Engineer: The target is polyribonucleotide nucleotidyltransferase from Tephritidae, possibly one domain of it: MDLNEKVEQLTNETAELRNEVTQLKESLTKQNQTIIRLIKEQCHLLRKYEENKKDKVLCQQTAKQFLNIFPINSQDDLESAEESINEENKGECTALARALLMPGSFKKNLNKILGSDVILDYNVDGRHNKKRIQDYPKLLDVLFQATTREGWNYKYFLDDLRTGFKCAKNKHFKFNWAQRRKYSEQPTIKIEEVLIPFDNE

The starting design is an 80-residue minibinder: SLRAQFLALAEILARQAAYVVVIVEESGNRDLLRRMKDIYKRVGAVVEDPDHPDAQPRLVKVAEDMTQVLRDLVAESERQ

Modelled complex:
């Protein structure tokens, strides 16, 4: 095969690859647009359901409000969450925490409740110059109730929570290690472009 | 970018799925709850590994399945 034939072959292969890349970009764009359309339909359906179930809307508004709080990312957010939990809304807070912790344990899912800054600054017992998460007893009671099952007690809950802090800390370090090896392009997409409104109070 | 938009969509769906689980649990419909628990697990898997080659079609399927749960939920509420 002479040089001219090799150049022609490479040119054709490059054109085919460019066409394949273009087709892939179009497919990914279409998939994202489909997801956006479906999210908008979900918002419409949720509004319609909430209208049909007026008596239940008040309880569900509490869960919606707490969804905006999780994950809790700072000491100030921890204090705000603790102050907002009361006997009237505790059931909804527990239901949301249970949903966020599915399927199962703090080992996999604590990062859906507590953000990385809290995971790094706190532990269960407050040792090693860390802040003590047990200083927030209403929040811990919500988490205890959310994880409750047969044979469950508070000692087992605290052991599971300790494991959750360890696992969430390890995920945080693995994520940061990967980011240091890549060029850092943080997503700056404003939620307004794909925002699904939660109802305001 | 397309990847950044995909990641944002995955997070939005995950948060909405958690909320829908609460709504469906309060409705008392065990079939819808089972479906939503599966959907929530599946969207969580996408968020955990968004660069998986099947992540995009999996997220589309999650969105479709969740929309159908909501259609069924609304239909049930209108019969009452």
């Amino acid at each position: 095969m002479d040089l001219n034939e090799k150049v022609e072959q490479l040119t054709n292969e490059t054109a085919e690859l460019r066409n394949e890349v273009t087709q892939l970009k179009e497919s990914l764009t279409k998939q994202n647009q489909t997801i956006i359309r479906l999210i908008k339909e979900q918002c419409h359906l949720l509004r319609k359901y909430e209208e049909n179930k007026k008596d239940k809307v008040l309880c569900q508004q509490t869960a919606k409000q707490f969804l905006n709080i999780f994950p809790i990312n700072s000491q100030d957010d921890l204090e705000s969450a603790e102050e907002s939990i009361n006997e009237e809304n505790k059931g909804e807070c527990t239901a949301l925490a249970r949903a966020l912790l599915m399927p199962g344990s703090f080992k996999k899912n604590l990062n859906k409740i507590l953000g990385s800054d809290v995971i790094l600054d706190y532990n269960v017992d407050g040792r090693h110059n860390k802040k003590r998460i047990q200083d927030y007893p209403k929040l811990l009671d919500v988490l205890f109730q959310a994880t409750t099952r047969e044979g469950w007690n508070y000692k087992y809950f605290l052991d599971d929570l300790r494991t959750g802090f360890k696992c969430a800390k390890n995920k945080h370090f693995k994520f940061n290690w990967a980011q240091r090896r890549k060029y850092s392009e943080q997503p700056t997409i404003k939620i307004e472009e794909v925002l699904i409104p939660f109802d305001n109070e | 970018s397309l990847r950044a938009q995909f990641l944002a969509l995955a997070e939005i769906l995950a948060r909405q799925a958690a909320y829908v689980v609460v709504i469906v649990e309060e409705s008392g419909n065990r079939d819808l709850l089972r479906r939503m628990k599966d959907i929530y697990k599946r969207v969580g898997a996408v968020v955990e590994d968004p660069d998986h080659p099947d992540a995009q079609p999996r997220l589309v399927k999650v969105a479709e399945d969740m929309t159908q749960v909501l259609r069924d939920l609304v239909a049930e509420s209108e019969r009452q």

Where does it sit?

Analyst: Binder helices 1 and 3 follow a long target helix bearing Ile35, Ile39, Gln42, Leu46 and Tyr49, while helices 1 and 2 meet a patch around target Leu100 and Met102. All structures and binding outcomes here are computed, not measured.

Engineer: Glu48Asp shortens a helix 2 residue with no lasting target contact. Does it weaken or strengthen the association?

Analyst: Neither, in the prediction. Aspartate also finds no steady partner, and the starting design stays.

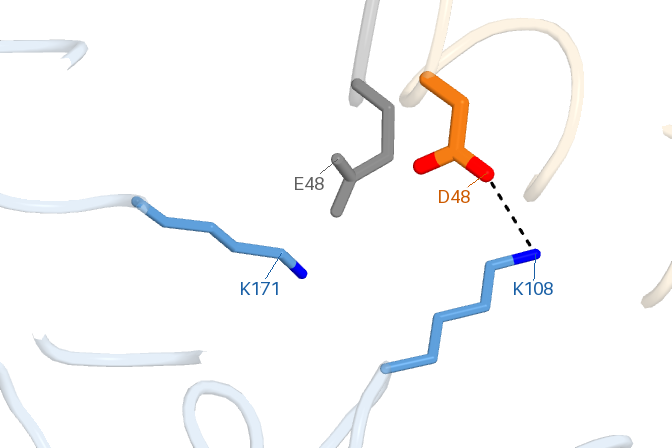
Glu48Asp near target Lys108 and Lys171, with the old side chain gray, the new orange and target residues blue. Dashes in these pictures mark polar contacts in a single prediction; a bond that most other predictions lack is treated as absent in the text.

Engineer: In helix 1, Ala4 grazes target Pro187 and Ser27 grazes target Tyr49. Can Ala4Gly with Ser27Ala be regarded as beneficial?

Analyst: No, it looks inconsequential. Glycine loses touch and alanine still only brushes the tyrosine, so little seems at stake.

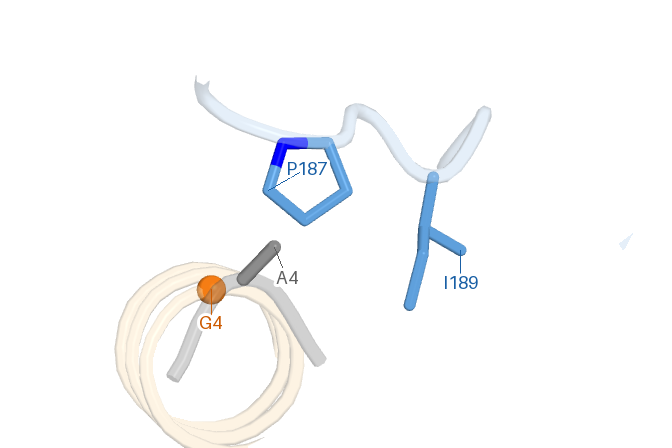
Ala4Gly near target Pro187 and Ile189.

Engineer: Would Ala4Trp with Leu70Ser make the binder better? Leu70, in helix 3, rests against target Gln42, Leu45 and Leu46.

Analyst: Probably not; it looks unchanged. Tryptophan meets target Tyr183 and hydrogen-bonds to Gln186. Serine bonds to target Gln42 but abandons Leu46, and binder Gln16 and Ala63 lose their bonds to that glutamine. Gains and losses may cancel.

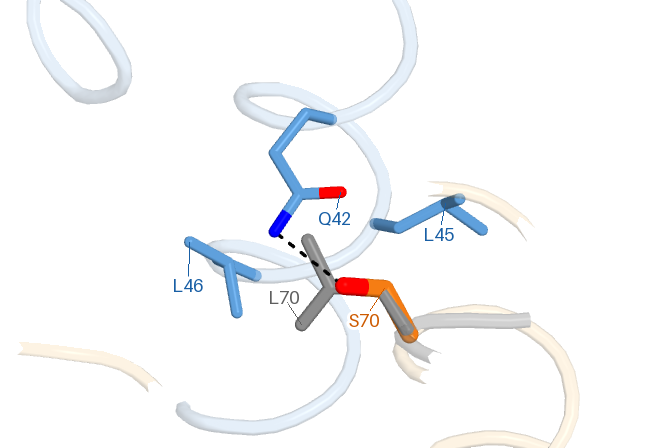
Leu70Ser beside target Gln42, Leu45 and Leu46.

Engineer: Gln16, in helix 1, hydrogen-bonds to target Gln42 and touches Leu46. Where does Gln16Arg land relative to the running best?

Analyst: Above it in the predictions, so it is carried forward. Arginine keeps both partners and adds a hydrogen bond to the target's Ile39 backbone. Its longer reach probably outweighs the contacts lost by binder Arg15, Tyr19 and Val20.

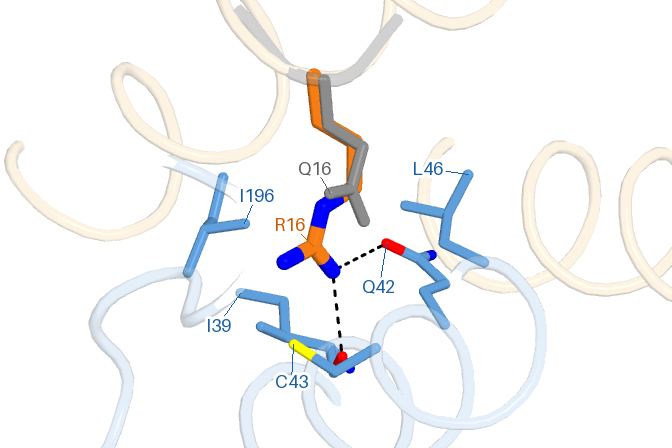
Gln16Arg beside target Ile39, Gln42 and Leu46.

Engineer: Does Ala14Tyr with Tyr40Gln weaken the interaction? Ala14, in helix 1, has no steady contact; Tyr40, in helix 2, lies against target Ala99, Leu100 and Met102, bonding to the Leu100 backbone.

Analyst: No, the predicted interaction tightens, and both mutations stay. Binder Tyr14 takes over that backbone bond and covers target Leu100, Met102 and Lys112. The glutamine bonds to the target's Ala99 backbone, and binder Glu11 gains a salt bridge to target Lys112. Fuller coverage of this patch may explain the gain, though neither mutation is isolated.

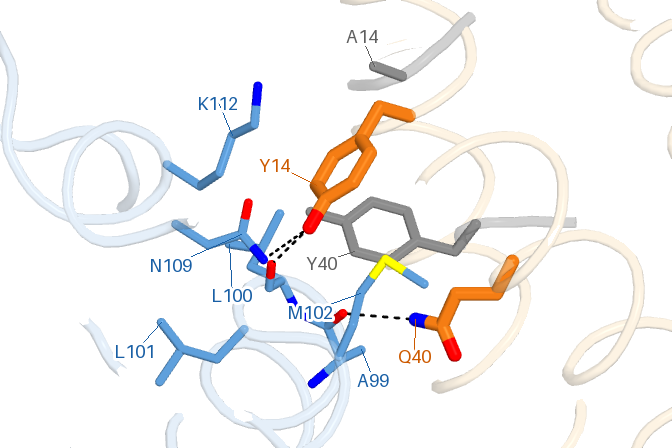
Tyr40Gln and Ala14Tyr around target Ala99, Leu100, Met102 and Lys112.

Engineer: Are Arg3Gln, Gln5Glu, Lys41Gln and Gln56Gly beneficial together? Binder Arg3 has no steady partner, Gln5 bonds to target Asn32, Lys41 skims target Met102, and Gln56 touches target Leu28.

Analyst: No, they are predicted to be inconsequential and are dropped. Glutamate keeps its bond and adds one to target Thr188, while glycine gives up target Leu28, perhaps an even trade.

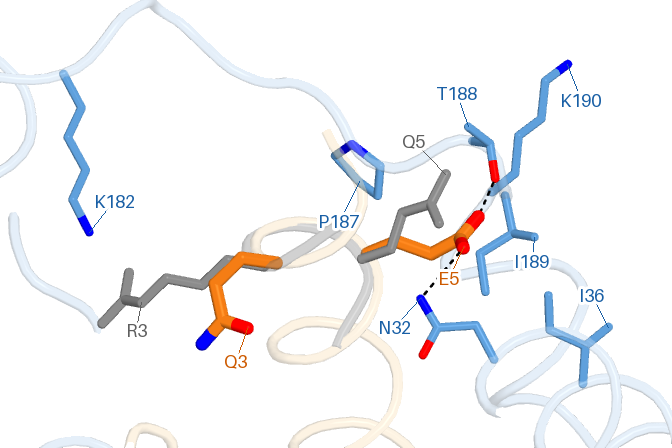
Gln5Glu and Arg3Gln near target Asn32 and Thr188.

Engineer: Tyr14Trp replaces the tyrosine bonded to target Leu100, and His52Gly changes a loop residue without target contacts. Would they improve the binder?

Analyst: Probably not; it looks worse. Tryptophan covers the same residues but lacks the backbone hydrogen bond. That suggests the tyrosine hydroxyl matters, although glycine could also loosen the loop.

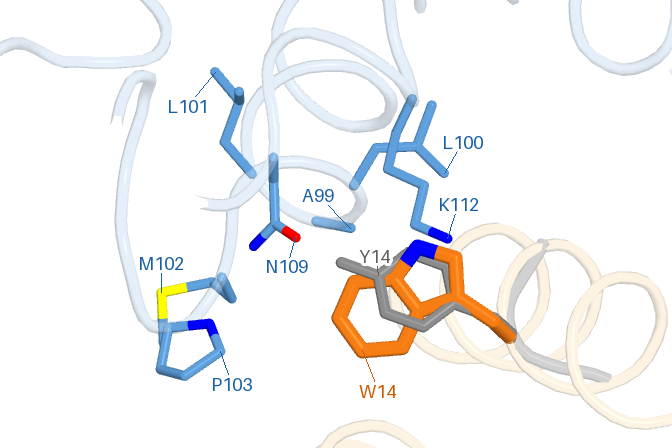
Tyr14Trp beside target Leu100, Met102 and Lys112.

Engineer: Tyr14Leu with Gln56Met changes that same tyrosine and the helix 3 glutamine on target Leu28. Where does this variant land?

Analyst: Far below the running best, as modelled. Leucine touches only target Leu100, losing Met102, Lys112 and the hydrogen bond. Methionine retains target Leu28 and adds Gln31, so the missing ring and hydroxyl are the likelier cause.

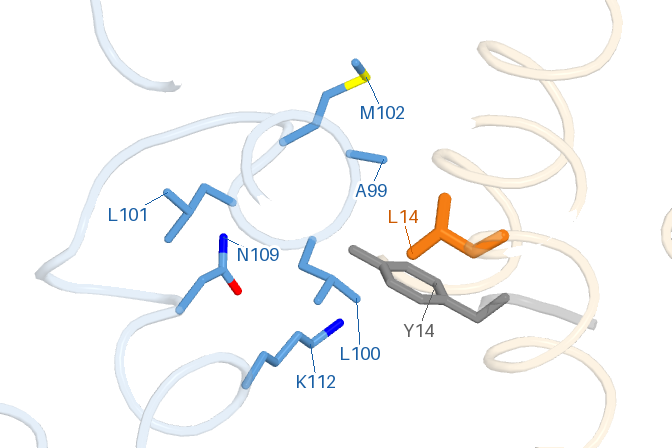
Tyr14Leu beside target Leu100, Met102 and Lys112.

Engineer: Does Lys41Leu with Thr67Val weaken or strengthen the association? Binder Lys41 skims target Met102; Thr67, in helix 3, touches target Leu38 and Glu41 and bonds to Gln42.

Analyst: It is predicted to do neither. Leucine makes no steady contact. Similarly shaped valine keeps all of threonine's neighbours, suggesting that fit can stand in for this hydrogen bond.

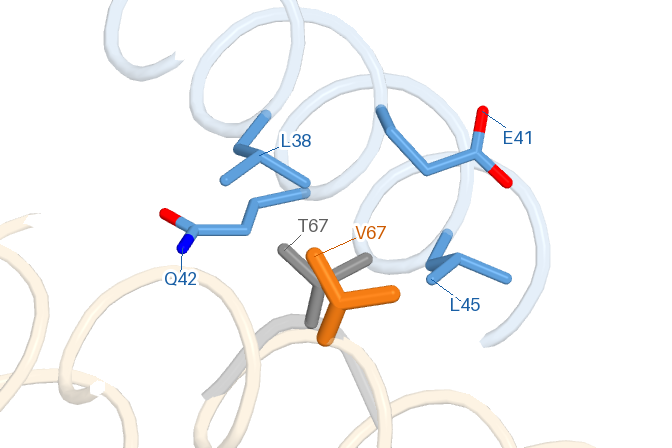
Thr67Val among target Leu38, Glu41 and Gln42.

Engineer: Ser1Trp enlarges the binder's first residue, which has no stable contact. Does it weaken the interaction?

Analyst: Yes, predicted binding weakens. Tryptophan finds no partner, and binder Arg15 loses a bond to the target's Lys112 backbone. That bond also disappears in harmless variants, so the contacts leave this unexplained.

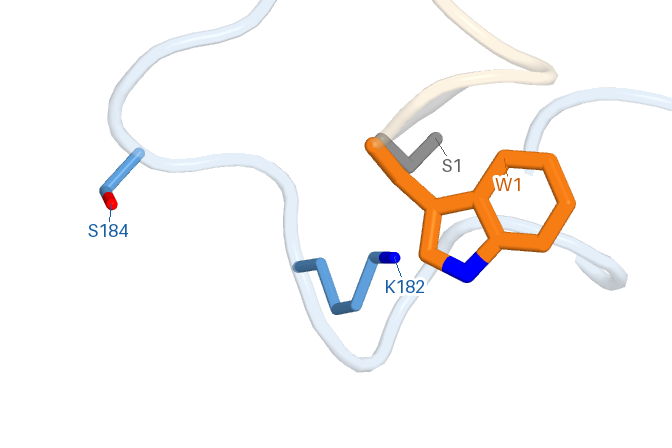
Ser1Trp near target Lys182 and Ser184.

Engineer: In the running best, Glu48 now just reaches target Lys108. Is Glu48Asp beneficial in this setting?

Analyst: No, it again looks inconsequential and is not kept. Aspartate forms a salt bridge with that lysine, but competition from water may limit its value.

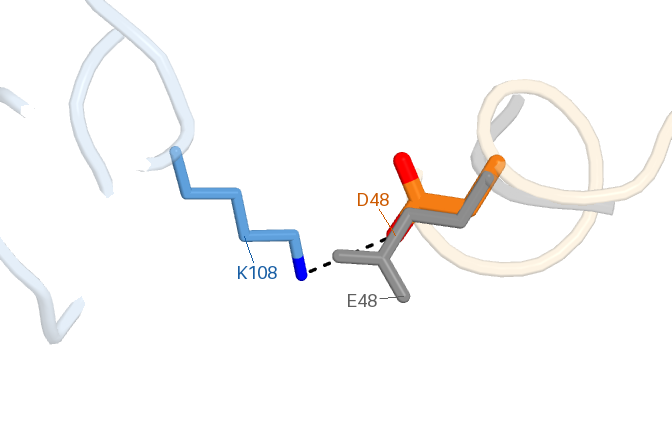
Glu48Asp beside target Lys108.

Engineer: Leu59, in helix 3, leans on target Ile35. Would Leu59Ala make the binder better?

Analyst: Probably not; it looks unchanged. Alanine hardly reaches the isoleucine, but binder Phe6 and Leu13 now contact it, possibly compensating.

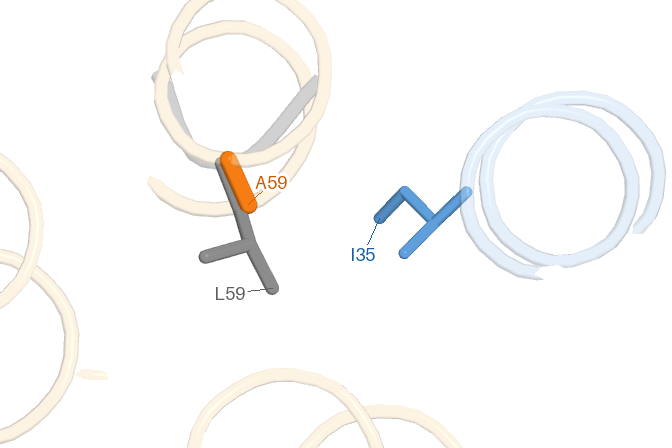
Leu59Ala beside target Ile35.

Engineer: Where does Gln56Trp with Val74Leu land? In helix 3, Gln56 touches target Leu28, and Val74 touches target Leu45, Lys48 and Tyr49.

Analyst: On par with the running best, by prediction. Tryptophan adds target Gln31 and a bond to Asn32. Leucine loses target Leu45, and binder Glu78 loses its salt bridge to target Lys48, which may offset those gains.

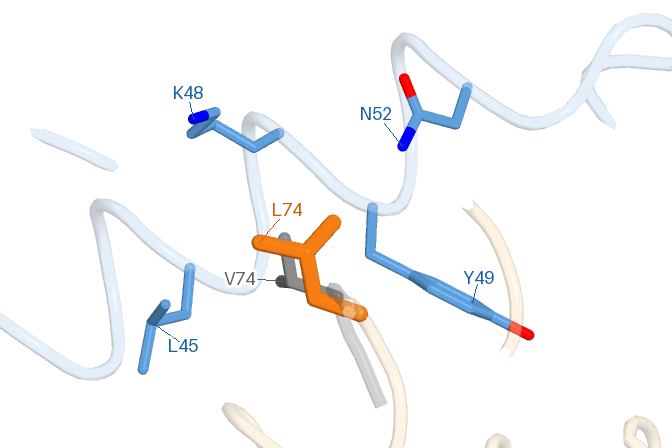
Val74Leu near target Leu45, Lys48 and Tyr49.

Engineer: Do Ile23Leu, Glu26Ala, Gly44Ser and Glu48Asp weaken the interaction? Binder Ile23 touches target Tyr49, and Glu26 sits near the like-charged target Glu92. In helix 2, Gly44 and Glu48 graze target Met102 and Lys108, respectively.

Analyst: No, the modelled interaction tightens, and all four are kept. Leucine adds target Gln60, and alanine removes the likely repulsion. Serine rests on target Met102 and hydrogen-bonds to Lys108, which also pairs with the aspartate. Glu48Asp alone is neutral, so the gain probably needs the other mutations, whose shares cannot be separated.

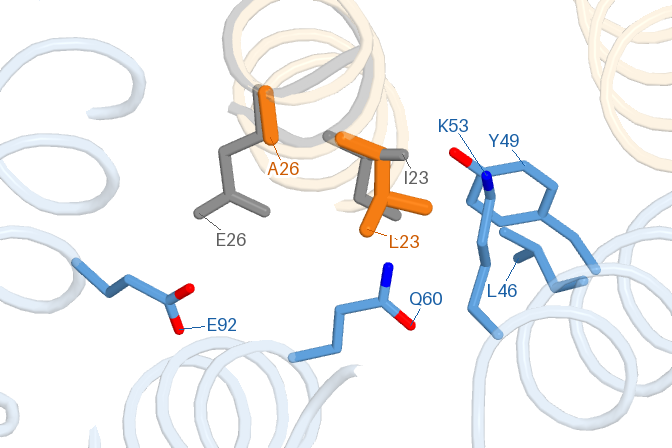
Ile23Leu and Glu26Ala near target Tyr49, Gln60 and Glu92.

Engineer: Val21, in helix 1, sits against target Ala99. Does Val21Phe weaken or strengthen the association?

Analyst: Neither, as computed, so valine stays. The ring reaches target Met102 while binder Tyr14 and Gln40 lose it, apparently just exchanging contacts.

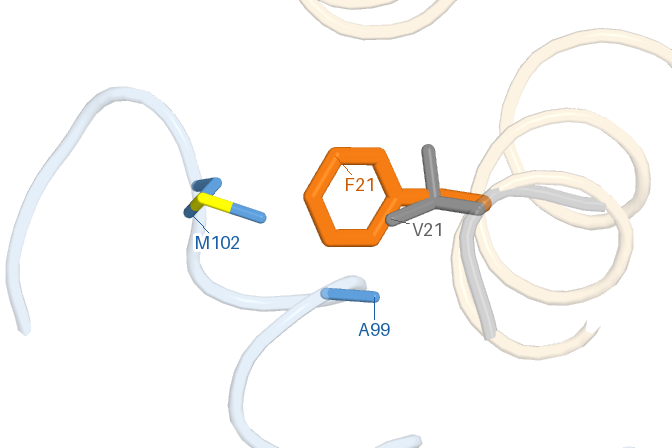
Val21Phe beside target Ala99 and Met102.

Engineer: Which design is best overall?

Analyst: The one carrying Ala14Tyr, Gln16Arg, Ile23Leu, Glu26Ala, Tyr40Gln, Gly44Ser and Glu48Asp, predicted to be far better than the start: SLRAQFLALAEILYRRAAYVVVLVEASGNRDLLRRMKDIQKRVSAVVDDPDHPDAQPRLVKVAEDMTQVLRDLVAESERQ

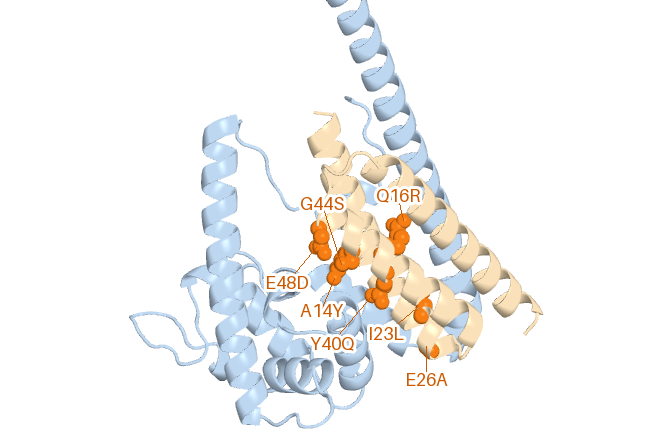
The final complex, with the target pale blue, the binder pale orange and mutated side chains as orange spheres.

Engineer: What does this target want from a binder?

Analyst: The predictions favor side chains that hydrogen-bond to its backbone: arginine at binder position 16, and tyrosine at 14 paired with glutamine at 40. As a group, they also favor leucine at 23, a small uncharged residue at 26, and serine at 44 with aspartate at 48 facing target Lys108. Hydrophobic binder residues 9, 12, 13, 19, 70 and 74 line the long target helix, though most are untested.

They disfavor variants replacing binder Tyr14 with tryptophan or especially leucine, as well as tryptophan at position 1. Added bulk at binder positions 4, 21 and 56 brings new contacts but no predicted gain in these variants.